# Substitutions in a minibinder against a Bacteroidota SH3 domain-containing protein

The target is an SH3 domain-containing protein from Bacteroidota.

Target sequence: MLKFLTFILLSIFSSTCFAQFAKIIDKDGYTNLREKASATSRIVGKINSEEIVYTFHDDEFGNWRIADYRNEKNELITGYIHKSRLKEIASYEQIPSLLSNRASASFQMKDIQIDIESDDFDYAKHKKDFSISDYGTYSILDRYKGQEMWGTDGTIPQTHYKSIIIQIRNKTIRIPERDIENLFNINNESVGCYYDYEKDCLYIVATNGDGAGGYVVLFKIEKGKYAGKKLEMPF

Starting binder sequence: MPKFSFENYPPPDTDDPEVILDFAEEVLDYVEETDDKKDARAALRLVRQVLAKHADVLSREPRFLPVYHRFRHLRDKYK

The predicted pose of the binder on its target:
């Protein structure tokens, strides 16, 4: 009850700072990631067009967005990007929802169908798959099957993905188990699906977890092939 | 480097953003100096809890983004 009220109140009072996924759109084929909100500040990175960043909007920075980018070495780089080089993922055509509940979410538009299934997590069955750290009077679940856990704060997961399946132009794409097995506490009602028809890119975006374990995930299907995921903390 | 202990890093009981951010940086200092991956992750989890709990007051602070970015880079190192 208190967590629910805190989450609602935080959402209301956080309206001055907005965070979301965006795609790089730049006719030069790339854009600069800047150290400061200025076109003359030091370049801290270069990001190719069509790459996904996680952006933070704060009115203090005007037309500049703070962006988190993970480079080809899987290193996180943070800097500023002018909004003219960004296309918000949620501004693409939204694929309509057919069904959304605790256990599943389905979306369909023309020749695209997306089916998401989640399930209660059976901790007793998977207990050996966790690494555990003991800190006196309590223990923390550290990793699951060697991967970082998303969606919990070191506690036992309540739900997880069973499958994410995309059907597009007579192809069936199943997001690999390795890419979803460490994602916990699924909120199927948060899912948005967006399609860039010019680039043939499908984006599946969800906000999952509870309380301090909250996270956002983006799955990308590019030209009928699974093209990876992005994971971020929404705050 | 001593083993991480939550008893040595009690979260502040305040809404003062300077006190909260000083605490977060203190725990991040531990993360930078330890060579134990599990201790680093436990410490990073504590920082996440504190930053998330106070996000509404921290989001308006000039120091928040540097501390947040430091947290994110260290978390990425130990993921």
């Amino acid at each position: 009850m208190l967590k629910f009220l805190t989450f609602i109140l935080l959402s209301i009072f956080s309206s001055t700072c907005f965070a979301q996924f965006a795609k790089i759109i730049d006719k030069d084929g790339y854009t600069n990631l800047r150290e400061k909100a200025s076109a003359t500040s030091r370049i801290v990175g270069k990001i190719n067009s069509e790459e996904i960043v996680y952006t933070f909007h704060d009115d203090e920075f005007g037309n500049w967005r703070i962006a988190d980018y993970r480079n080809e070495k899987n290193e996180l780089i943070t800097g500023y990007i002018h909004k003219s080089r960004l296309k918000e993922i949620a501004s693409y055509e939204q694929i309509p929802s057919l069904l959304s509940n605790r256990a599943s979410a389905s979306f369909q538009m023309k020749d695209i169908q997306i089916d998401i299934e989640s399930d209660d997590f059976d901790y007793a069955k998977h207990k050996k798959d966790f690494s555990i750290s003991d800190y006196g009077t309590y223990s923390i679940l550290d990793r699951y099957k060697g991967q970082e856990m998303w969606g919990t704060d070191g506690t036992i997961p309540q739900t997880h993905y069973k499958s994410i399946i995309i059907q597009i132009r007579n192809k069936t794409i199943r997001i690999p188990e390795r890419d979803i097995e460490n994602l916990f506490n699924i909120n199927n009602e948060s899912v948005g699906c967006y399609y860039d028809y010019e680039k043939d890119c499908l984006y599946i975006v969800a906000t999952n977890g509870d309380g301090a374990g909250g996270y956002v995930v983006l799955f990308k299907i590019e030209k009928g092939k699974y093209a990876g995921k992005k994971l971020e903390m929404p705050f | 480097m001593p083993k991480f202990s939550f008893e040595n890093y009690p979260p502040p009981d305040t809404d003062d953003p300077e006190v909260i951010l000083d605490f977060a940086e203190e725990v991040l200092d531990y993360v930078e100096e330890t060579d134990d991956k599990k201790d680093a992750r436990a410490a990073l989890r504590l920082v996440r809890q504190v930053l998330a709990k106070h996000a509404d007051v921290l989001s308006r602070e000039p120091r928040f983004l540097p501390v947040y970015h430091r947290f994110r880079h260290l978390r990425d190192k130990y993921k």

Every structure and every verdict on binding here comes from computation, not from experiment.

## The interface along helices 2 and 3

What happens on changing Arg72 to Phe in the binder's helix 3?

Result: The design is predicted to bind worse than the start. Arg72 forms salt bridges with target Asp68 and Glu232, which a phenyl ring cannot do. Lost charge pairing is a plausible cause, though the variant cannot be placed reliably on the target.

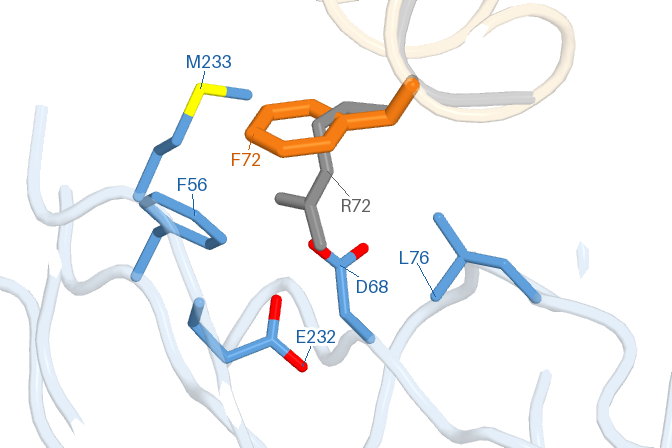
Arg72 to Phe, overlaid on the earlier pose, with the old side chain gray, the new one orange and target residues, including Asp68 and Glu232, blue. In every panel, a dashed line is a polar contact in that particular model; the description keeps to bonds found in a majority of the models.

What about Asp39 to Tyr with Gln49 to Asn, both in binder helix 2?

Result: The pair ranks worse. In the starting design, Asp39 hydrogen-bonds to target Tyr135 and Gln49 to target Asp153. Either bond may suffer, but the new complex is too uncertain to tell.

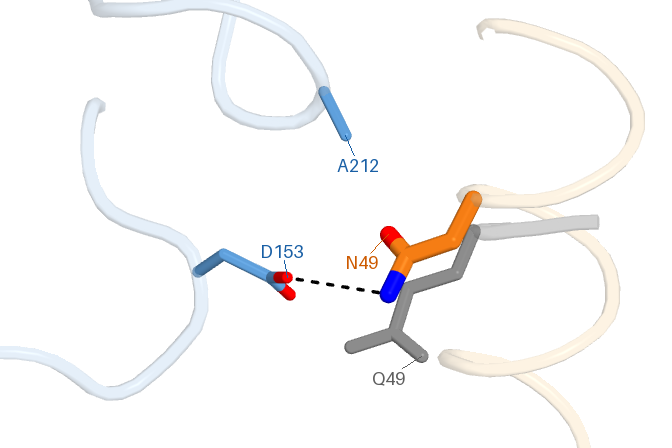
Gln49 to Asn, with target Asp153 and Ala212.

How does the binder fare with Arg45 to Ala in helix 2 and Arg72 to Lys?

Result: It is predicted to bind better and becomes the parent, the design on which further substitutions are made. Ala45 gives up arginine's contacts around target Ile140 and Asp153. Lys72 keeps the salt bridges to target Asp68 and Glu232, while nearby binder His69, His73 and Asp76 gain contacts. Helix 3 may sit more snugly, but neither substitution can be credited alone.

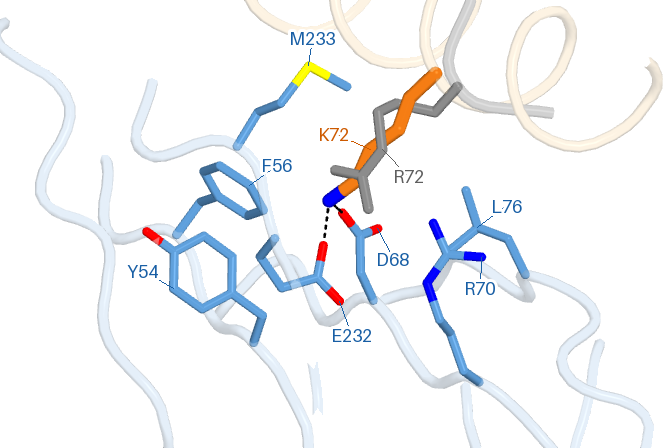
Arg72 to Lys, with target Asp68, Leu76 and Glu232.

Does Lys79 to Gln, at the binder's C-terminus, make a difference?

Result: The ranking is about the same, so Lys79 stays. Glutamine removes a positive charge near target Arg70 and trades a hydrogen bond with target Asn74 for one with Arg143, with little apparent net effect.

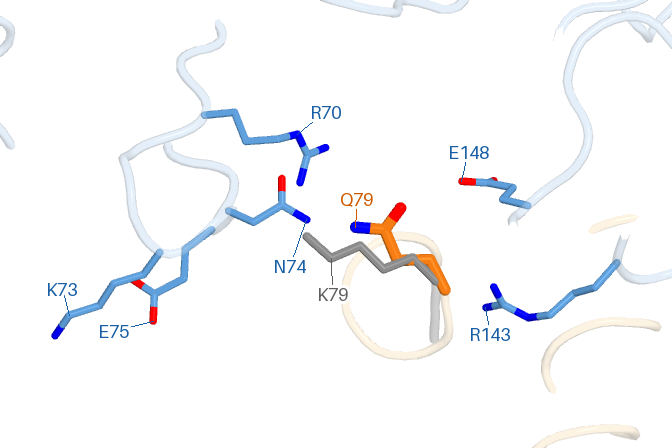
Lys79 to Gln, with target Arg70, Asn74 and Arg143.

## Around target Phe235

What follows from Phe64 to Met in binder helix 3?

Result: The modelled interface deteriorates. Both side chains rest against target Phe235, but a flexible methionine may suit that ring less well than another aromatic does. Binder Arg41 also stops packing against target Arg143.

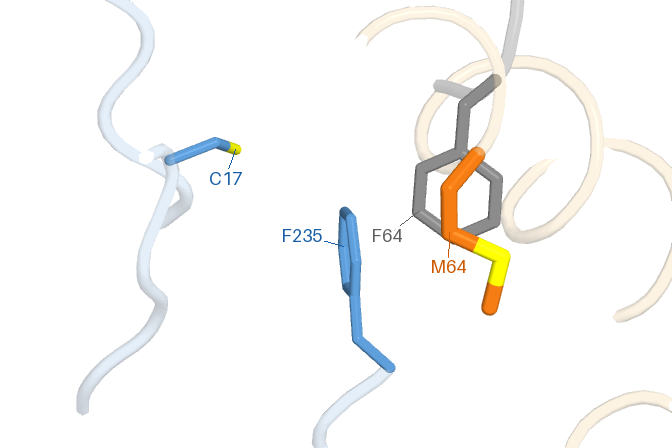
Phe64 to Met, with target Cys17 and Phe235.

What follows from Ala55 to Phe in binder helix 2?

Result: The modelled interface improves, and Phe55 is carried forward. Alanine touches only target Phe235, whereas phenylalanine also reaches target Phe18. Binder Phe64 switches from Phe235 to Phe18. The larger aromatic cluster probably buries more nonpolar surface, outweighing a lost salt bridge between binder Arg41 and target Asp142.

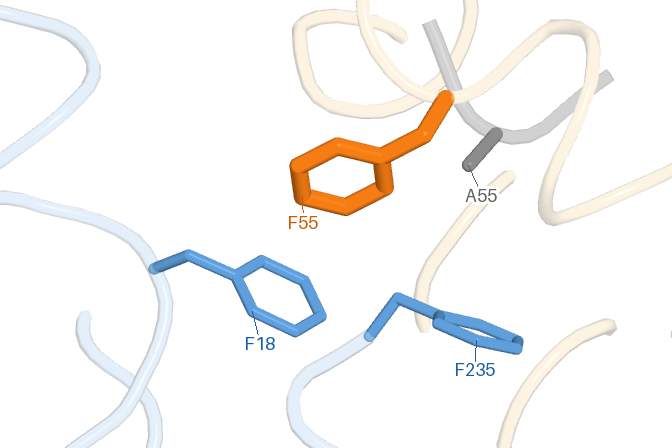
Ala55 to Phe, with target Phe18 and Phe235.

How does the binder respond to Arg48 to Lys in helix 2, together with Phe64 to Tyr?

Result: This is a better predicted binder and the new parent. Lys48 keeps the hydrogen bond to the backbone of target Ala212, loses that to Gly214 and gains packing against Phe235. Tyr64 touches both target Phe18 and Phe235 and hydrogen-bonds to the latter's backbone, which phenylalanine's side chain cannot do. The gain could come from either substitution or both.

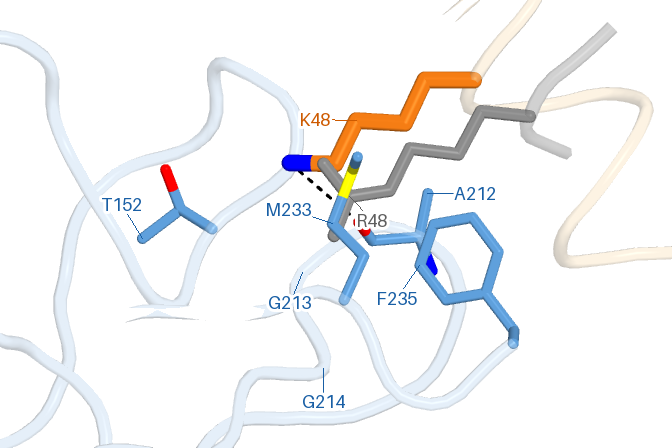
Arg48 to Lys, with target Ala212, Gly214, Met233 and Phe235.

What if the binder takes Ala52 to Asp in helix 2 and Tyr68 to Ile in helix 3?

Result: The design ranks far worse. Ala52 fits against target Ala212 and Phe235, while aspartate brings a negative charge close to target Asp153. Tyr68 touches target Phe18, Phe56 and Phe235, while isoleucine reaches only Phe235. Repulsion and lost packing may both contribute.

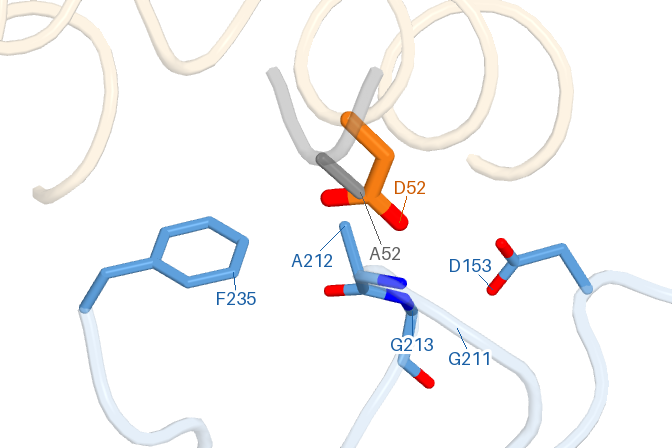
Ala52 to Asp, with target Asp153, Ala212 and Phe235.

And Phe6 to Arg in the binder's N-terminal loop, paired with Lys48 to Arg?

Result: The combination is computed to be unfavorable. Arg6 keeps the contact with target Tyr138 and adds a hydrogen bond. Arg48 still bonds to target Ala212 but leaves Phe235, and binder Phe55, Tyr64 and Leu65 all lose target Phe18. That loosened cluster may explain the decline, whichever substitution causes it.

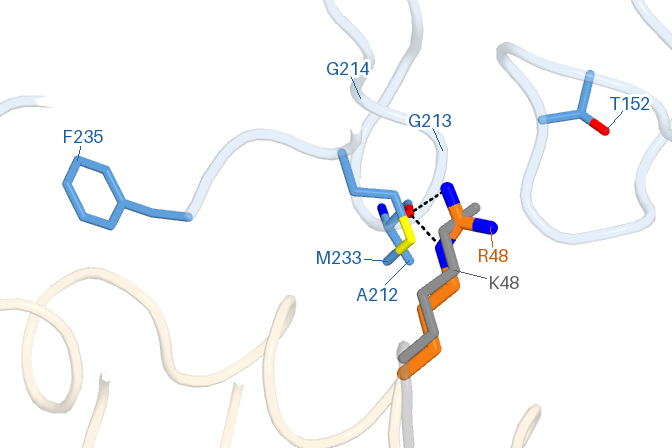
Lys48 to Arg, with target Ala212, Gly213, Met233 and Phe235.

## Helix 3 and its neighbors

What is the effect of Asp76 to Ser in binder helix 3?

Result: The design is a poorer predicted binder. Asp76 forms a salt bridge with target Arg70 and a hydrogen bond to the backbone of target Leu76. Serine, shorter and uncharged, only grazes these residues, which suggests that the carboxylate helps secure this end of the helix.

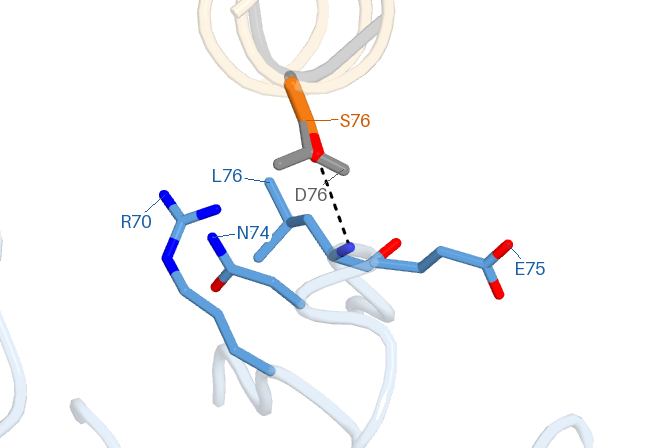
Asp76 to Ser, with target Arg70, Asn74 and Leu76.

What does binder Tyr68 to Ile do on its own?

Result: The design is predicted to bind far worse. Isoleucine retains target Phe235 but loses Phe18, Phe56 and the hydrogen bond to the Met233 backbone. The binder shifts, and its Phe55 and Tyr64 also part from target Phe18. This substitution is therefore damaging even without Asp52, probably because a short, branched side chain cannot span the site as tyrosine does.

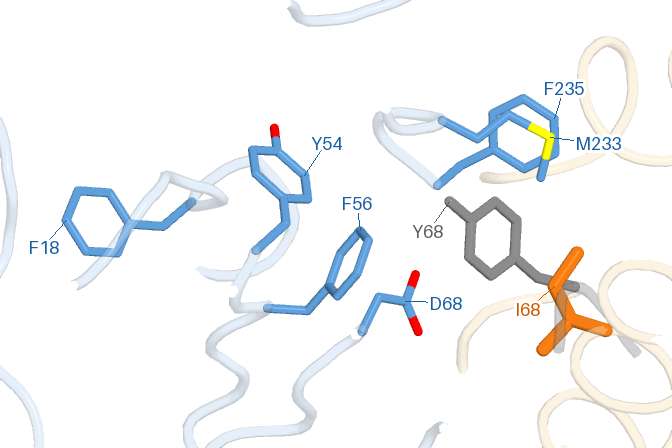
Tyr68 to Ile, with target Phe18, Phe56, Met233 and Phe235.

How do Leu51 to Lys, in binder helix 2, and Lys72 to Asp work together?

Result: They rank far worse than the parent. Lys51 exchanges leucine's packing against target Phe235 for a hydrogen bond to the Pro234 backbone. Asp72 faces target Asp68 and Glu232 with a like charge, so attraction presumably turns to repulsion. The share of each substitution is unknown.

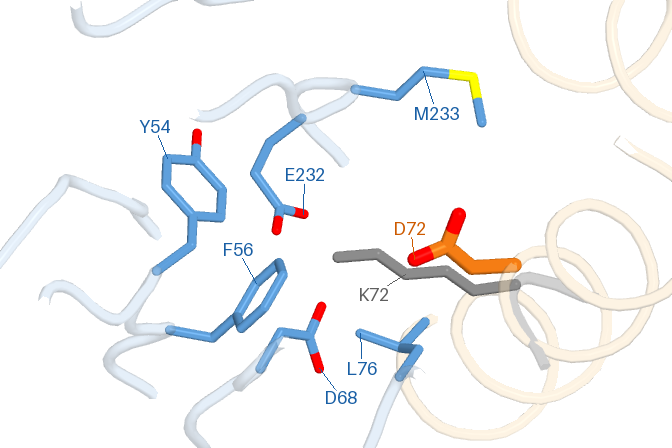
Lys72 to Asp, with target Asp68, Leu76 and Glu232.

What comes of Ala52 to Arg with Lys72 to Tyr in the binder?

Result: The modelled interface deteriorates sharply. Arg52 adds hydrogen bonds to the target backbone at Ala212, Gly214 and Phe235, and Tyr72 bonds to target Arg70. However, the salt bridges to target Asp68 and Glu232 disappear, and binder Tyr64 loses target Phe18. The new hydrogen bonds apparently cannot make up for those losses.

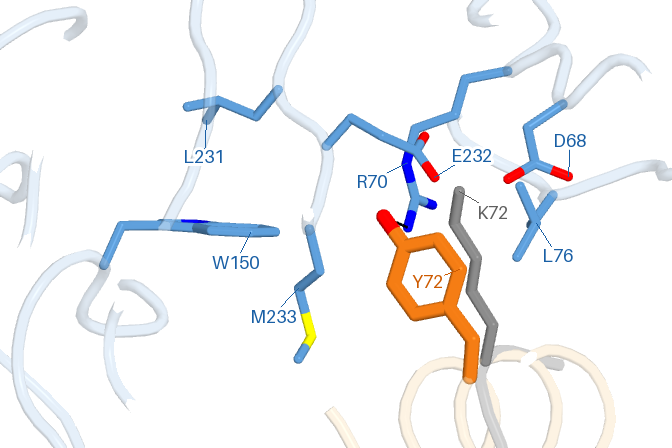
Lys72 to Tyr, with target Asp68, Arg70 and Glu232.

Where do Lys38 to Asp in helix 2 and His69 to Glu in helix 3 leave the binder?

Result: It is a far poorer predicted binder, with no dependable bound structure. In the parent, Lys38 bonds to target Tyr135 through its backbone, while His69 lies against target Phe56 and Thr78 and hydrogen-bonds to Asp68. Glutamate might repel that aspartate, but this is an inference from the parent alone.

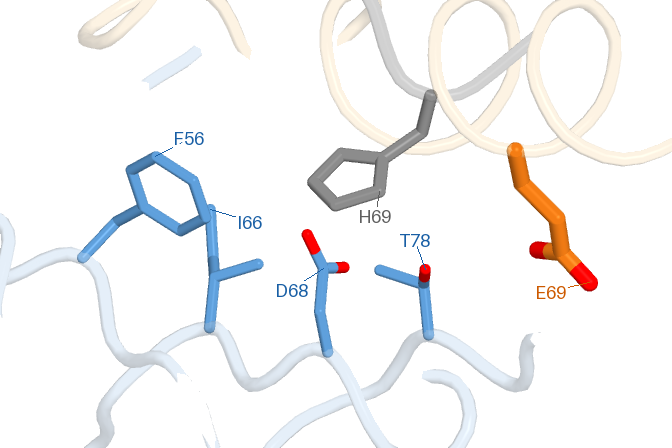
His69 to Glu, with target Phe56, Asp68 and Thr78.

## Around target Asp153 and Glu148

What happens with Ala45 to His in binder helix 2?

Result: The design is predicted to bind better and takes over as parent. Alanine has no lasting contact with the target. Histidine nestles among target Tyr135, Tyr138, Ile140 and Asp153, hydrogen-bonding to Tyr138 and Asp153. Its flat, polar ring seems well matched to a site that offers both packing surface and polar partners.

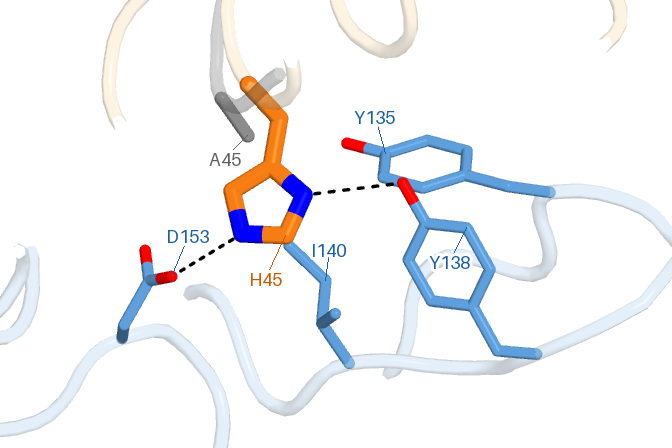
Ala45 to His, with target Tyr135, Tyr138, Ile140 and Asp153.

How does His45 to Tyr compare at the same binder position?

Result: The two rank about level, and His45 is retained. Tyrosine still lies against target Tyr138, Ile140 and Asp153, and bonds to the Asp153 backbone, though it no longer touches Tyr135. The site appears to accept either polar ring.

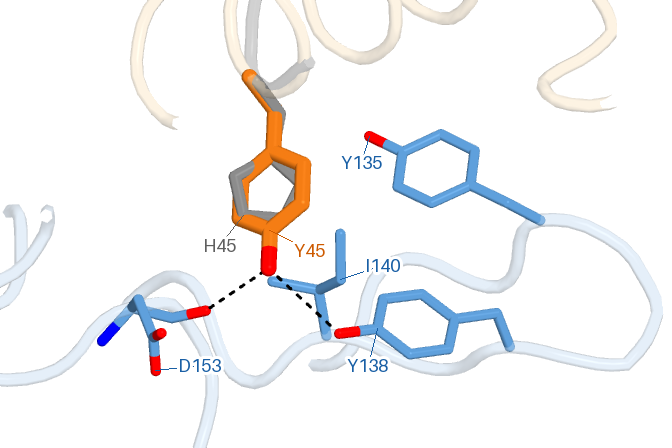
His45 to Tyr, with target Tyr135, Tyr138, Ile140 and Asp153.

Does Arg75 to Lys in binder helix 3 alter the picture?

Result: Predicted binding is essentially unchanged, so the parent keeps Arg75. Lysine preserves the salt bridge with target Glu148 but loses contact with target Met233, which binder Lys72 picks up. Charge seems to matter more here than side-chain shape.

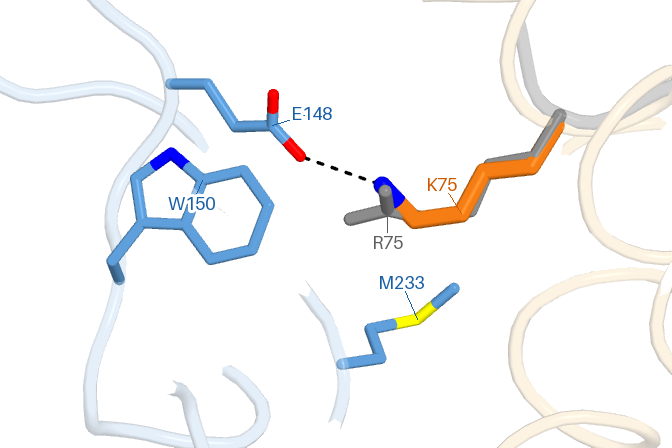
Arg75 to Lys, with target Glu148, Trp150 and Met233.

What about binder Gln49 to Asn combined with His69 to Met?

Result: The pair is computed to be strongly unfavorable. Asn49, a carbon shorter than glutamine, loses the hydrogen bond to target Asp153. Met69 keeps target Phe56 but gives up Thr78 and the bond to Asp68. Packing around target Phe18 and Phe235 also thins. The lost polar contacts may help align the helices, though their effects cannot be separated.

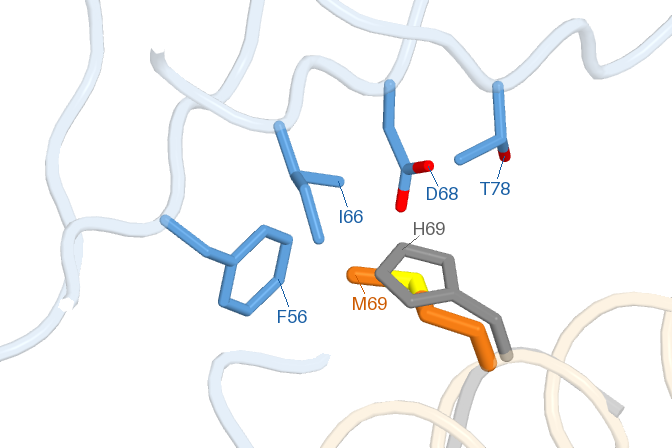
His69 to Met, with target Phe56, Asp68 and Thr78.

## The whole interface

Which design ranks best overall?

It is the one obtained with Ala45 to His, and it ranks far better than the start. Relative to the starting binder, it carries Arg45 to His, Arg48 to Lys, Ala55 to Phe, Phe64 to Tyr and Arg72 to Lys.

Final binder sequence: MPKFSFENYPPPDTDDPEVILDFAEEVLDYVEETDDKKDARAALHLVKQVLAKHFDVLSREPRYLPVYHRFKHLRDKYK

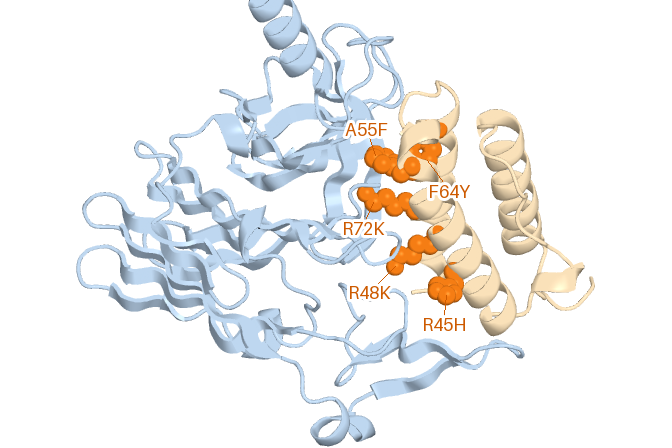
The final complex, with the target pale blue, the binder pale orange and the side chains that differ from the start as orange spheres.

What does this target want from a binder?

The predictions favor an aromatic cluster, binder Phe55, Tyr64 and especially Tyr68, over the patch formed by target Phe18, Phe56 and Phe235. Beside it, the best design has a nonpolar Leu51, a small Ala52 and Lys48, although these positions are varied only in pairs.

Along helix 3, the predictions favor complementary charges: binder Lys72 facing target Asp68 and Glu232, Arg or Lys at 75 facing target Glu148, and Asp76 facing target Arg70. In helix 2 they favor a polar ring, His or Tyr, at position 45 near target Tyr138 and Asp153. Paired substitutions also support keeping the hydrogen bonds of binder Gln49 and His69.

The predictions argue against Met at binder position 64, Ile at 68, Ser at 76 and any loss of the positive charge at 72. Less certainly, they disfavor a charged residue at 52 or an acid at 69. Added hydrogen bonds are a poor trade in these models when they come at the expense of the aromatic cluster.